# Fitting a nanobody to the molybdopterin synthase sulfur carrier subunit

The chemical problem at this site on the bacterial molybdopterin synthase sulfur carrier subunit is that greasy and charged groups sit side by side. A short helix mixes nonpolar side chains with carboxylates, and the neighbouring strand offers backbone hydrogen bonds. A binder has to cover the nonpolar surface without leaving buried polar groups unpaired.

Target sequence: MWVKVKFFASLRELMNRADARVELPEGGSVEDVWLAASDGREKPANVLAAVNMEYVDFSAPVRDGDEVAFFPPVTGG

Starting nanobody (VHH): QVQLVESGGGLVQPGGSLRLSCAASGFTSPIFIMGWYRQAPGKQRELVARFNMYGSTGYADSVKGRFTISGDNAKNTVYLQMNSLKPEDTAVYYCNALAAADDDEDLSENYWGQGTQVTVSS

Modelled complex:
Amino acid sequence: MWVKVKFFASLRELMNRADARVELPEGGSVEDVWLAASDGREKPANVLAAVNMEYVDFSAPVRDGDEVAFFPPVTGG
Amino acid sequence: QVQLVESGGGLVQPGGSLRLSCAASGFTSPIFIMGWYRQAPGKQRELVARFNMYGSTGYADSVKGRFTISGDNAKNTVYLQMNSLKPEDTAVYYCNALAAADDDEDLSENYWGQGTQVTVSS
Repeated sequence: MWVKVKFFASLRELMNRADARVELPEGGSVEDVWLAASDGREKPANVLAAVNMEYVDFSAPVRDGDEVAFFPPVTGG
Repeated sequence: QVQLVESGGGLVQPGGSLRLSCAASGFTSPIFIMGWYRQAPGKQRELVARFNMYGSTGYADSVKGRFTISGDNAKNTVYLQMNSLKPEDTAVYYCNALAAADDDEDLSENYWGQGTQVTVSS
């Protein structure tokens, strides 16, 4: 499946991009999308995620064609 | 020569158990996720269980409580313990690895094993 990824605010600088497309096998989670889109960076603390503009846990399922957005914590480090 | 090699499949009676193993070799990039998928005749391939480099696991609802995925990213090996098997679990089980890629379009690459047959029948 293909998933669109968007990084906001300071995450855009950290990832050196605002957007990505990630191919995952079916049944992946938001956390799996993060791993693929971040090139295996450390598990984020307090990073927020949304699927199709709805805030979700990193454990939430992702489907083909979903858009996953990542946001830094309000009081980032 | 990236390879994923499954083993442990076979014929088992309902209520029985099997343990699948998948050994990854030849990877030069980090493996982010390893997992098991299955495809029954006439159906689409579906997730069974996955294990990521953070140690998080995920299961399909149909196997939760019966199947356990385990592994060690340092050993590039993942296991699937399958208990209380049902005829509905009959499928080809595929190992999957998602690893880092160098492609500007793709940040990751999927690798698949050849599959191992699991048949649950009396």

Numbering is sequential along each chain, with no antibody scheme. All the complexes were modelled, so structures and binding outcomes alike are predictions rather than measurements.

At the start, the binder's CDR1 and CDR2 lay against the target helix around Asp32 and Leu35, while CDR3 reached target Arg17 and the stretch from Glu23 to Pro25. Each mutant was made from the current lead, initially this starting design, and compared with it.

## 1. S56N/N110F

With S56N/N110F, the binder was predicted to grip the target worse. In CDR2, Asn56 kept the serine's hydrogen bond to target Glu31. In CDR3, Phe110 traded a hydrogen bond to the target's Glu23 backbone for packing against Glu23, Leu24 and Pro25. Binder Tyr54 also lost packing with target Trp34 and Lys43. Neither mutation could be blamed individually.

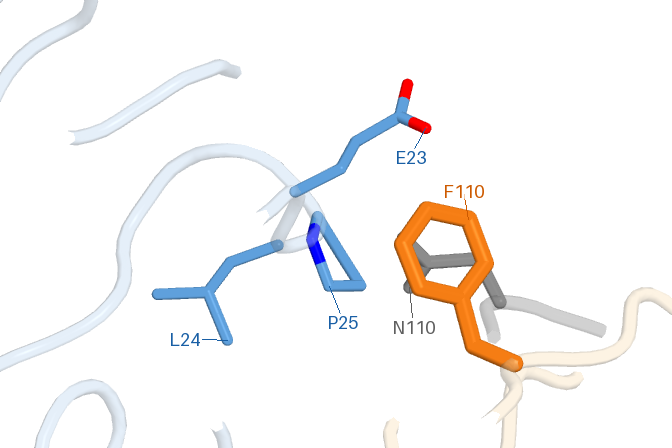
N110F beside target Glu23, Leu24 and Pro25, with the old side chain gray, the new one orange and target residues blue. Only one of the repeated predictions is pictured each time, with dashes for its possible hydrogen bonds; the text follows the consensus of the predictions, so the two can differ.

## 2. R50N

Under R50N, the modelled interaction was disfavoured. Arg50 in CDR2 had formed a salt bridge with target Asp32 and a hydrogen bond to the Gly27 backbone. The mutant had no reliable placement, but short, neutral asparagine presumably lacked the reach and charge for that job.

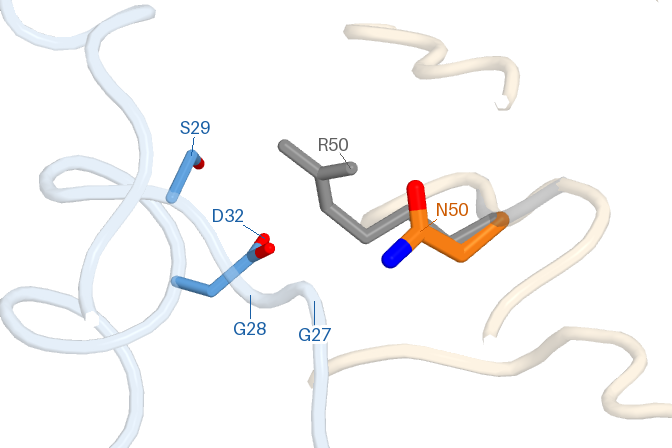
R50N laid onto the earlier design's pose, near target Gly27, Gly28 and Asp32.

## 3. L107W

When introduced into CDR3, L107W impaired predicted binding. Leu107 had rested against target Arg17 and Ala37. The mutant's position was uncertain, though an indole may have been too bulky there.

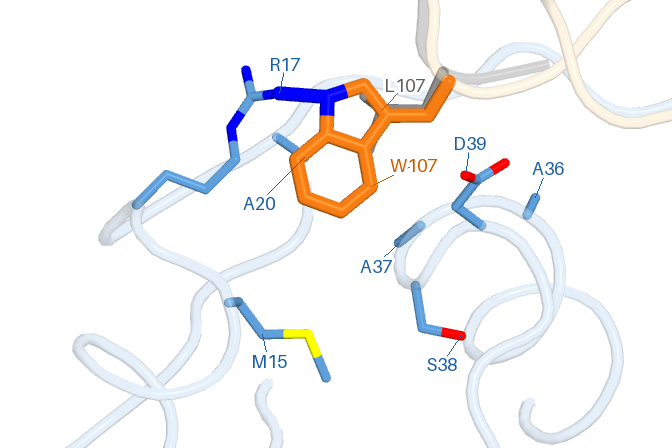
L107W among target Arg17, Ala20 and Ala37.

## 4. L107D

With L107D, the computed grip was weaker, and no dependable complex emerged. Aspartate might have paired with target Arg17, but leucine's contact with Arg17 and Ala37 probably relied on a nonpolar surface that a carboxylate could not replace.

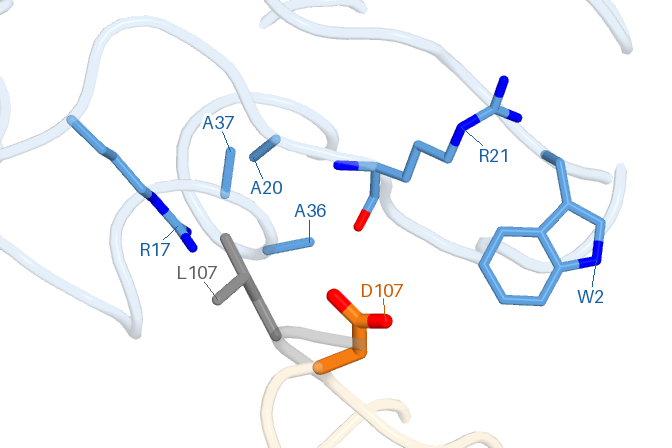
L107D near target Arg17, Arg21 and Ala37.

## 5. N52L/L98E

Under N52L/L98E, the predicted interaction was strongly disfavoured. Asn52 in CDR2 had hydrogen-bonded to target Glu31 and Asp32, and Leu98 in CDR3 had leaned on target Leu24. The mutant could not be placed with confidence. Putting hydrocarbon beside acids and an acid beside hydrocarbon made two plausible mismatches, either of which could have been responsible.

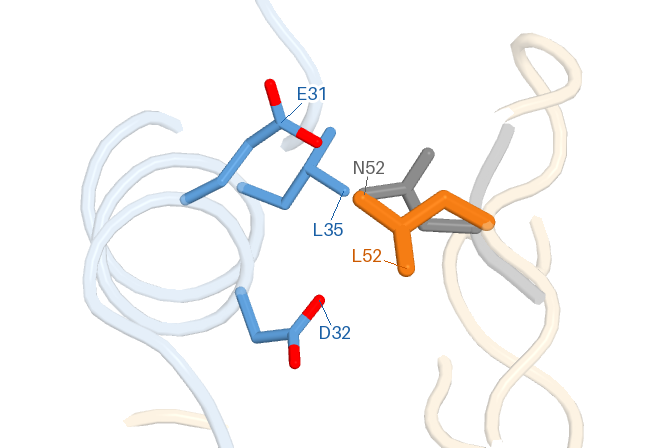
N52L laid onto the earlier design's pose, beside target Glu31, Asp32 and Leu35.

## 6. P30R

P30R improved predicted binding. Pro30 in CDR1 had made no lasting contact, whereas Arg30 formed a salt bridge with target Asp39 and a hydrogen bond to its backbone. A long cation seemed well suited to this acidic loop. Further away, binder Asp106 gained a salt bridge and Leu107 a backbone hydrogen bond, both with target Arg21. This mutant became the current lead.

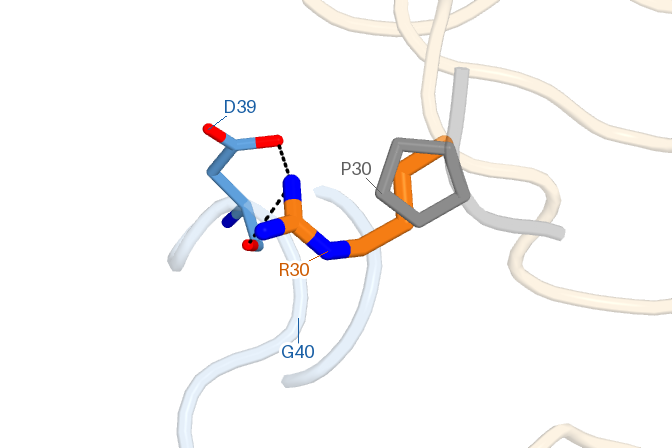
P30R next to target Asp39 and Gly40.

## 7. L107F/S108F

With L107F/S108F, the binder was expected to grip far worse. In CDR3, Leu107 had contacted target Arg17, Ala20 and Ala37, while Ser108 hydrogen-bonded to the Glu23 backbone. The mutant's pose was unresolved. Adjacent rings may have crowded the strand, and the serine hydroxyl was gone, but these effects could not be separated.

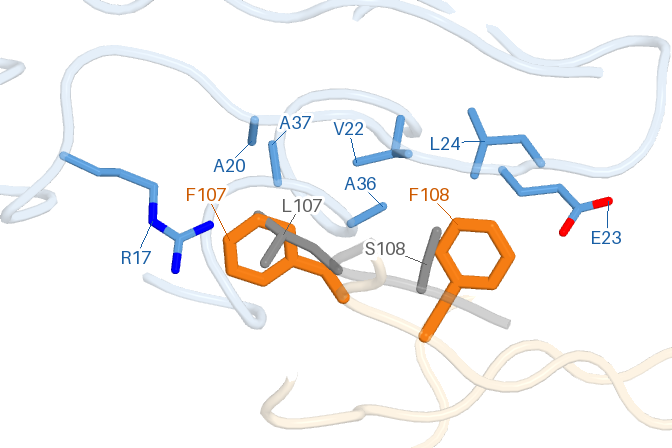
L107F/S108F near target Arg17, Ala20, Glu23 and Ala37.

## 8. R50N

Under R50N, now in the Arg30 background, the modelled interaction was heavily disfavoured. Binder Arg50 had linked target Gly27, Ser29 and Asp32, and without it the placement was again unreliable. The added arginine in CDR1 apparently could not compensate.

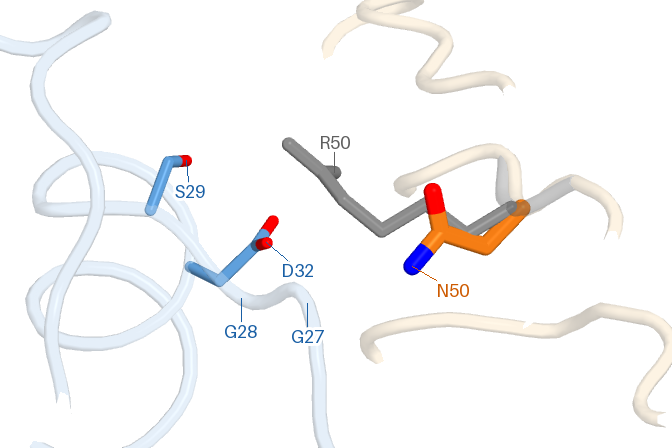
R50N laid onto the earlier design's pose, near target Gly27, Ser29 and Asp32.

## 9. F32W

Introducing F32W severely impaired predicted binding. Phe32 in CDR1 had covered target Leu35, Ala36, Asp39 and Gly40 at the end of the helix. Tryptophan gave no trustworthy complex, perhaps because its fused rings were too wide for that surface.

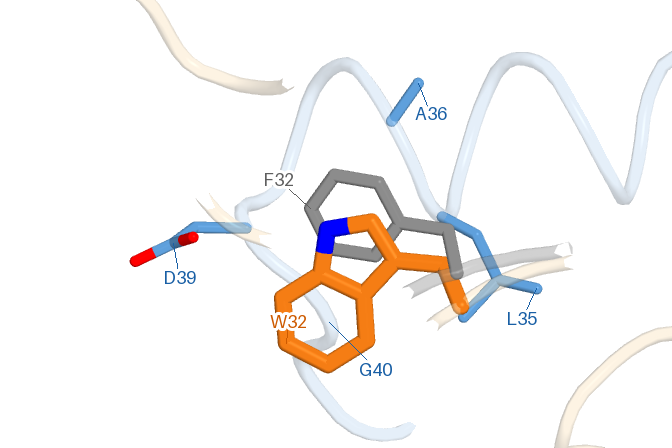
F32W against target Leu35, Ala36, Asp39 and Gly40.

## 10. S108D

With S108D, the predicted grip was much weaker, and the pose was uncertain. Binder Ser108 had hydrogen-bonded to the target's Glu23 backbone. Aspartate lacks a hydroxyl donor and would probably have brought negative charge close to that glutamate.

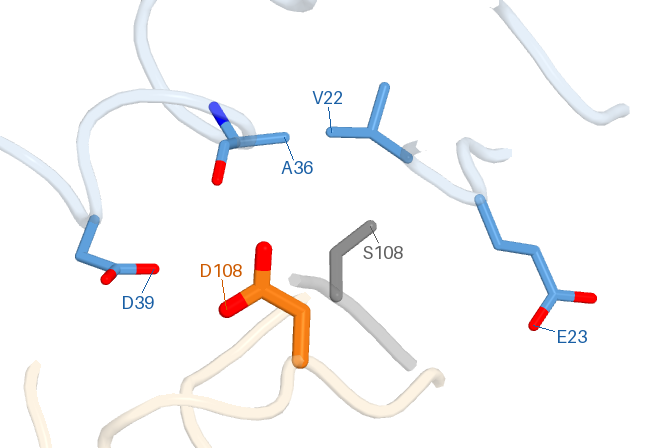
S108D near target Val22, Glu23 and Ala36.

## 11. R30S

Under R30S, the computed interaction was disfavoured. Serine made no persistent contact where arginine had held target Asp39, and the links from binder Asp106 and Leu107 to target Arg21 disappeared too. This suggested that the earlier gain came from arginine itself, beyond simply removing proline.

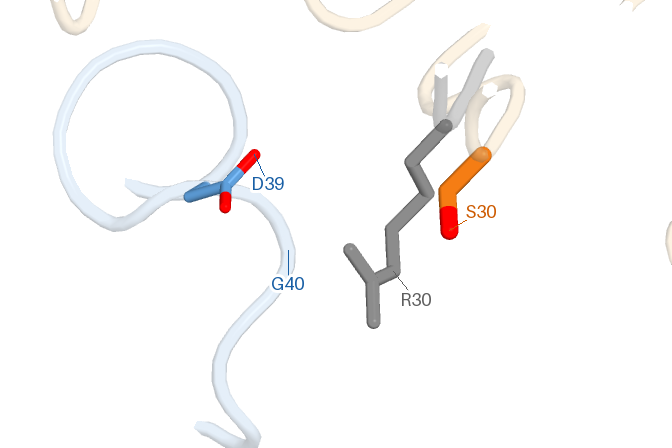
R30S next to target Asp39 and Gly40.

## 12. F32V

F32V impaired modelled binding. Of the patch phenylalanine had covered, valine reached only target Leu35. Binder Leu98 shifted from target Leu24 to Ala36 and binder Ala100 met Asp39, but Arg30 lost its salt bridge and Asn96 left target Pro25. Valine seemed too small to preserve the arrangement.

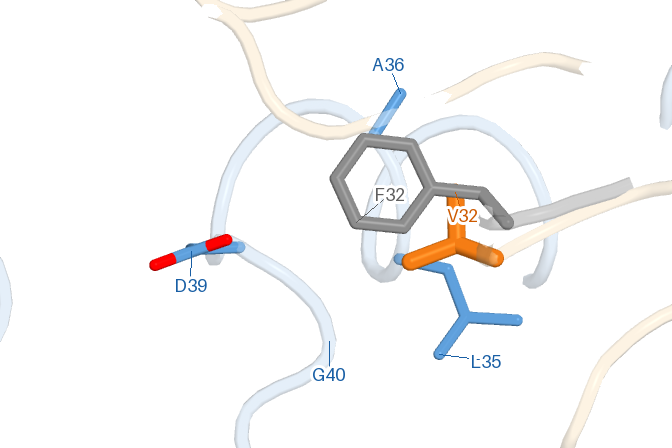
F32V beside target Leu35, Ala36, Asp39 and Gly40.

## 13. F32Q

With F32Q, the binder was predicted to hold on far worse, and its position was poorly defined. A flexible amide was probably a poor substitute for a flat ring over target Leu35 and Ala36.

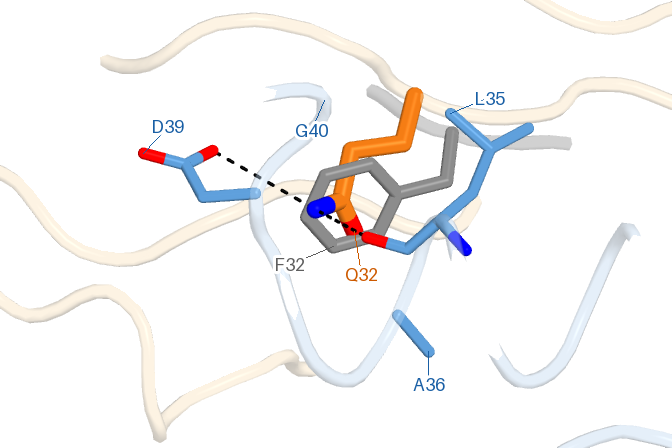
F32Q near target Leu35, Ala36, Asp39 and Gly40.

## 14. L98Y

Under L98Y, the predicted interaction was sharply disfavoured. Leu98 in CDR3 had nestled against target Leu24 and Pro25. No credible pose emerged with tyrosine, whose longer, rigid side chain may not have fitted.

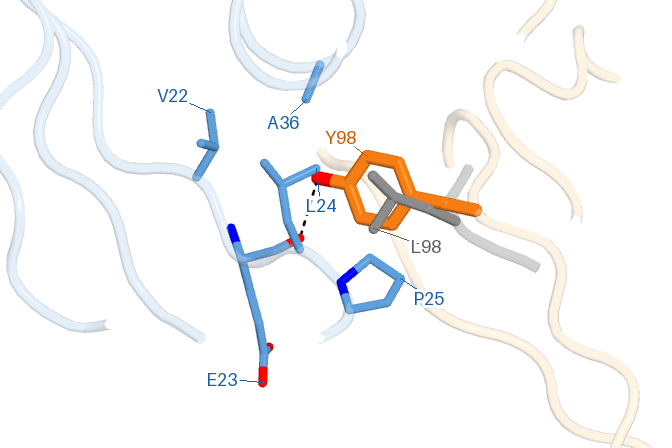
L98Y near target Glu23, Leu24 and Pro25.

## 15. F32G/N96S

Together, F32G/N96S greatly impaired computed binding and left the placement unclear. Glycine removed the CDR1 ring from the target helix, while serine shortened a CDR3 side chain that had touched target Pro25. Losing the ring was a plausible cause, though N96S was never tested alone.

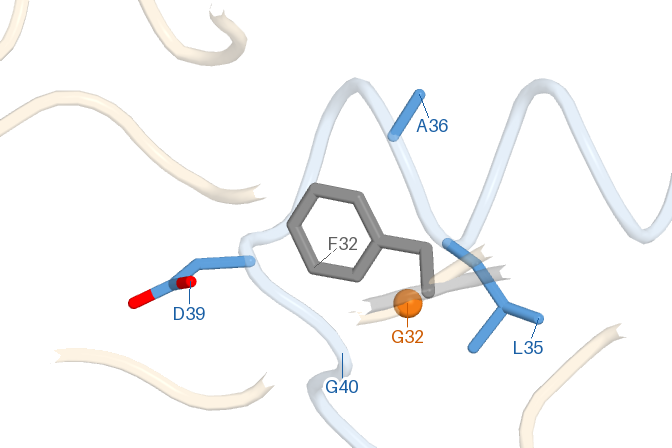
F32G beside target Leu35, Ala36, Asp39 and Gly40.

## 16. S108K

With S108K, the expected grip was far weaker, and the complex could not be modelled reliably. Binder Ser108 had now tolerated neither charge, which suggested that small size and a hydroxyl for the target's Glu23 backbone mattered more than complementing the acid.

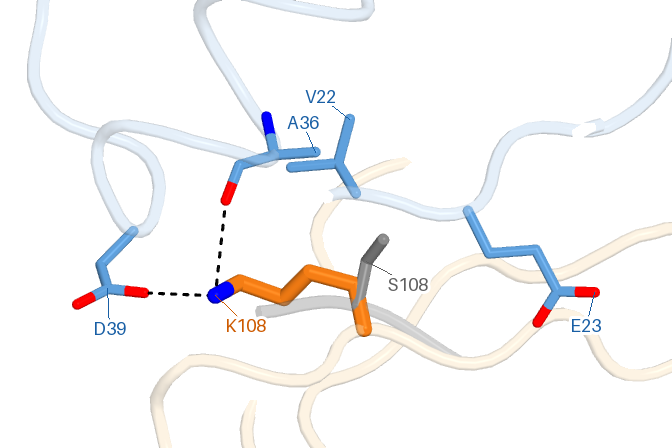
S108K near target Val22, Glu23 and Asp39.

## 17. F32Y/D106G

Under F32Y/D106G, the predicted interaction was favoured. Tyr32 stayed against target Leu35, Ala36 and Asp39, losing Gly40 but adding a hydrogen bond to Asp39. In CDR3, Gly106 gave up aspartate's salt bridge with target Arg21 and only grazed Trp2 and Arg21, while binder Glu105 gained a hydrogen bond from its backbone to Arg21. The new hydroxyl, a more flexible loop or both could have helped. The pair was carried forward as the current lead.

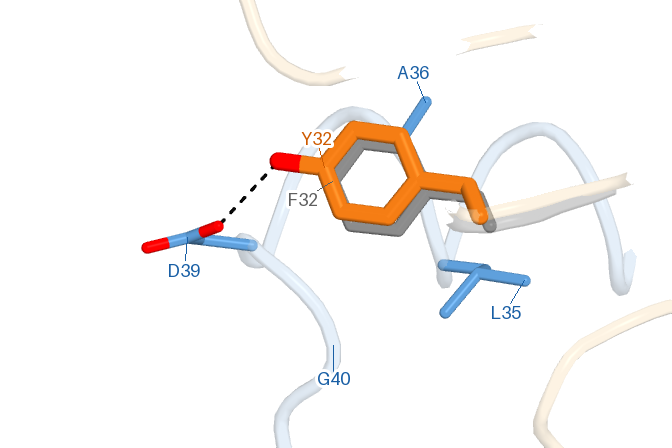
F32Y against target Leu35, Ala36, Asp39 and Gly40.

## 18. E105Y

E105Y impaired predicted binding. Glu105 in CDR3 had held target Arg21 through a salt bridge and a backbone hydrogen bond, whereas tyrosine found no stable partner. Binder Leu107 also lost its backbone bond to Arg21, and Asn110 lost interactions with target Glu23 and Pro25. The acid may have helped keep the loop along the strand.

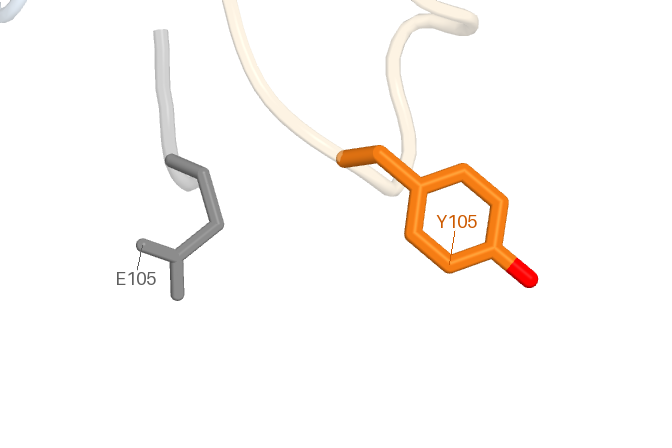
E105Y with the old binder laid onto the new pose, and no target residue close enough to be drawn.

## 19. I33M

With I33M, the binder was predicted to grip better. Methionine in CDR1 lay against target Asp32, as isoleucine had. Framework Trp112 gained contact with target Pro25, but binder Arg30 lost its hydrogen bond to the Asp39 backbone, Met53 left Gly40, and Glu105 lost its backbone bond to Arg21. These contacts did not explain the improvement. The mutant became the current lead.

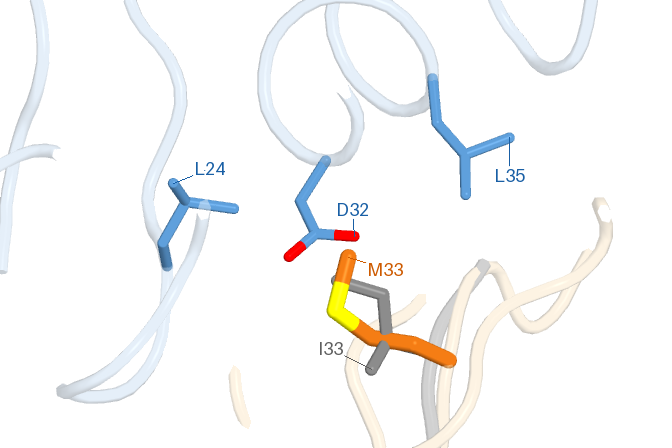
I33M near target Leu24, Asp32 and Leu35.

## What the predictions favoured

The best design carried P30R/F32Y/I33M/D106G. It was predicted to bind far better than the start, with a confidently modelled interface.

Final sequence: QVQLVESGGGLVQPGGSLRLSCAASGFTSRIYMMGWYRQAPGKQRELVARFNMYGSTGYADSVKGRFTISGDNAKNTVYLQMNSLKPEDTAVYYCNALAAADDDEGLSENYWGQGTQVTVSS

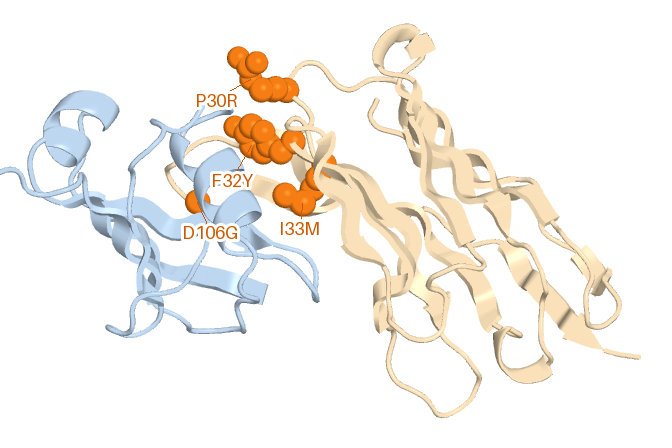
The whole final complex, with the target pale blue, the binder pale orange and side chains that differ from the start as orange spheres.

Along the target helix, the predictions favoured pairing the acids while covering the nonpolar patch. Binder Arg30 met target Asp39, Arg50 met Asp32, and Asn52 and Ser56 hydrogen-bonded to Glu31. Binder position 32 suited a single aromatic ring over target Leu35 and Ala36, with tyrosine succeeding alongside D106G, and methionine was preferred to isoleucine at position 33. Binder Tyr54 against target Trp34 and Tyr37 against Pro25 also contributed contacts, but were never varied.

Along the strand, the models favoured modest side chains and backbone hydrogen bonds: leucine at binder positions 98 and 107, serine at 108, and a retained Asn110 beside target Glu23. Glutamate was preferred to tyrosine at binder position 105.

The changes to avoid, by these predictions, were replacing Arg30 or Arg50 with short neutral residues, adding aromatic bulk at 98 or 107, putting an acid at 107 or either charge at 108, and swapping the ring at 32 for something wider, smaller or nonaromatic.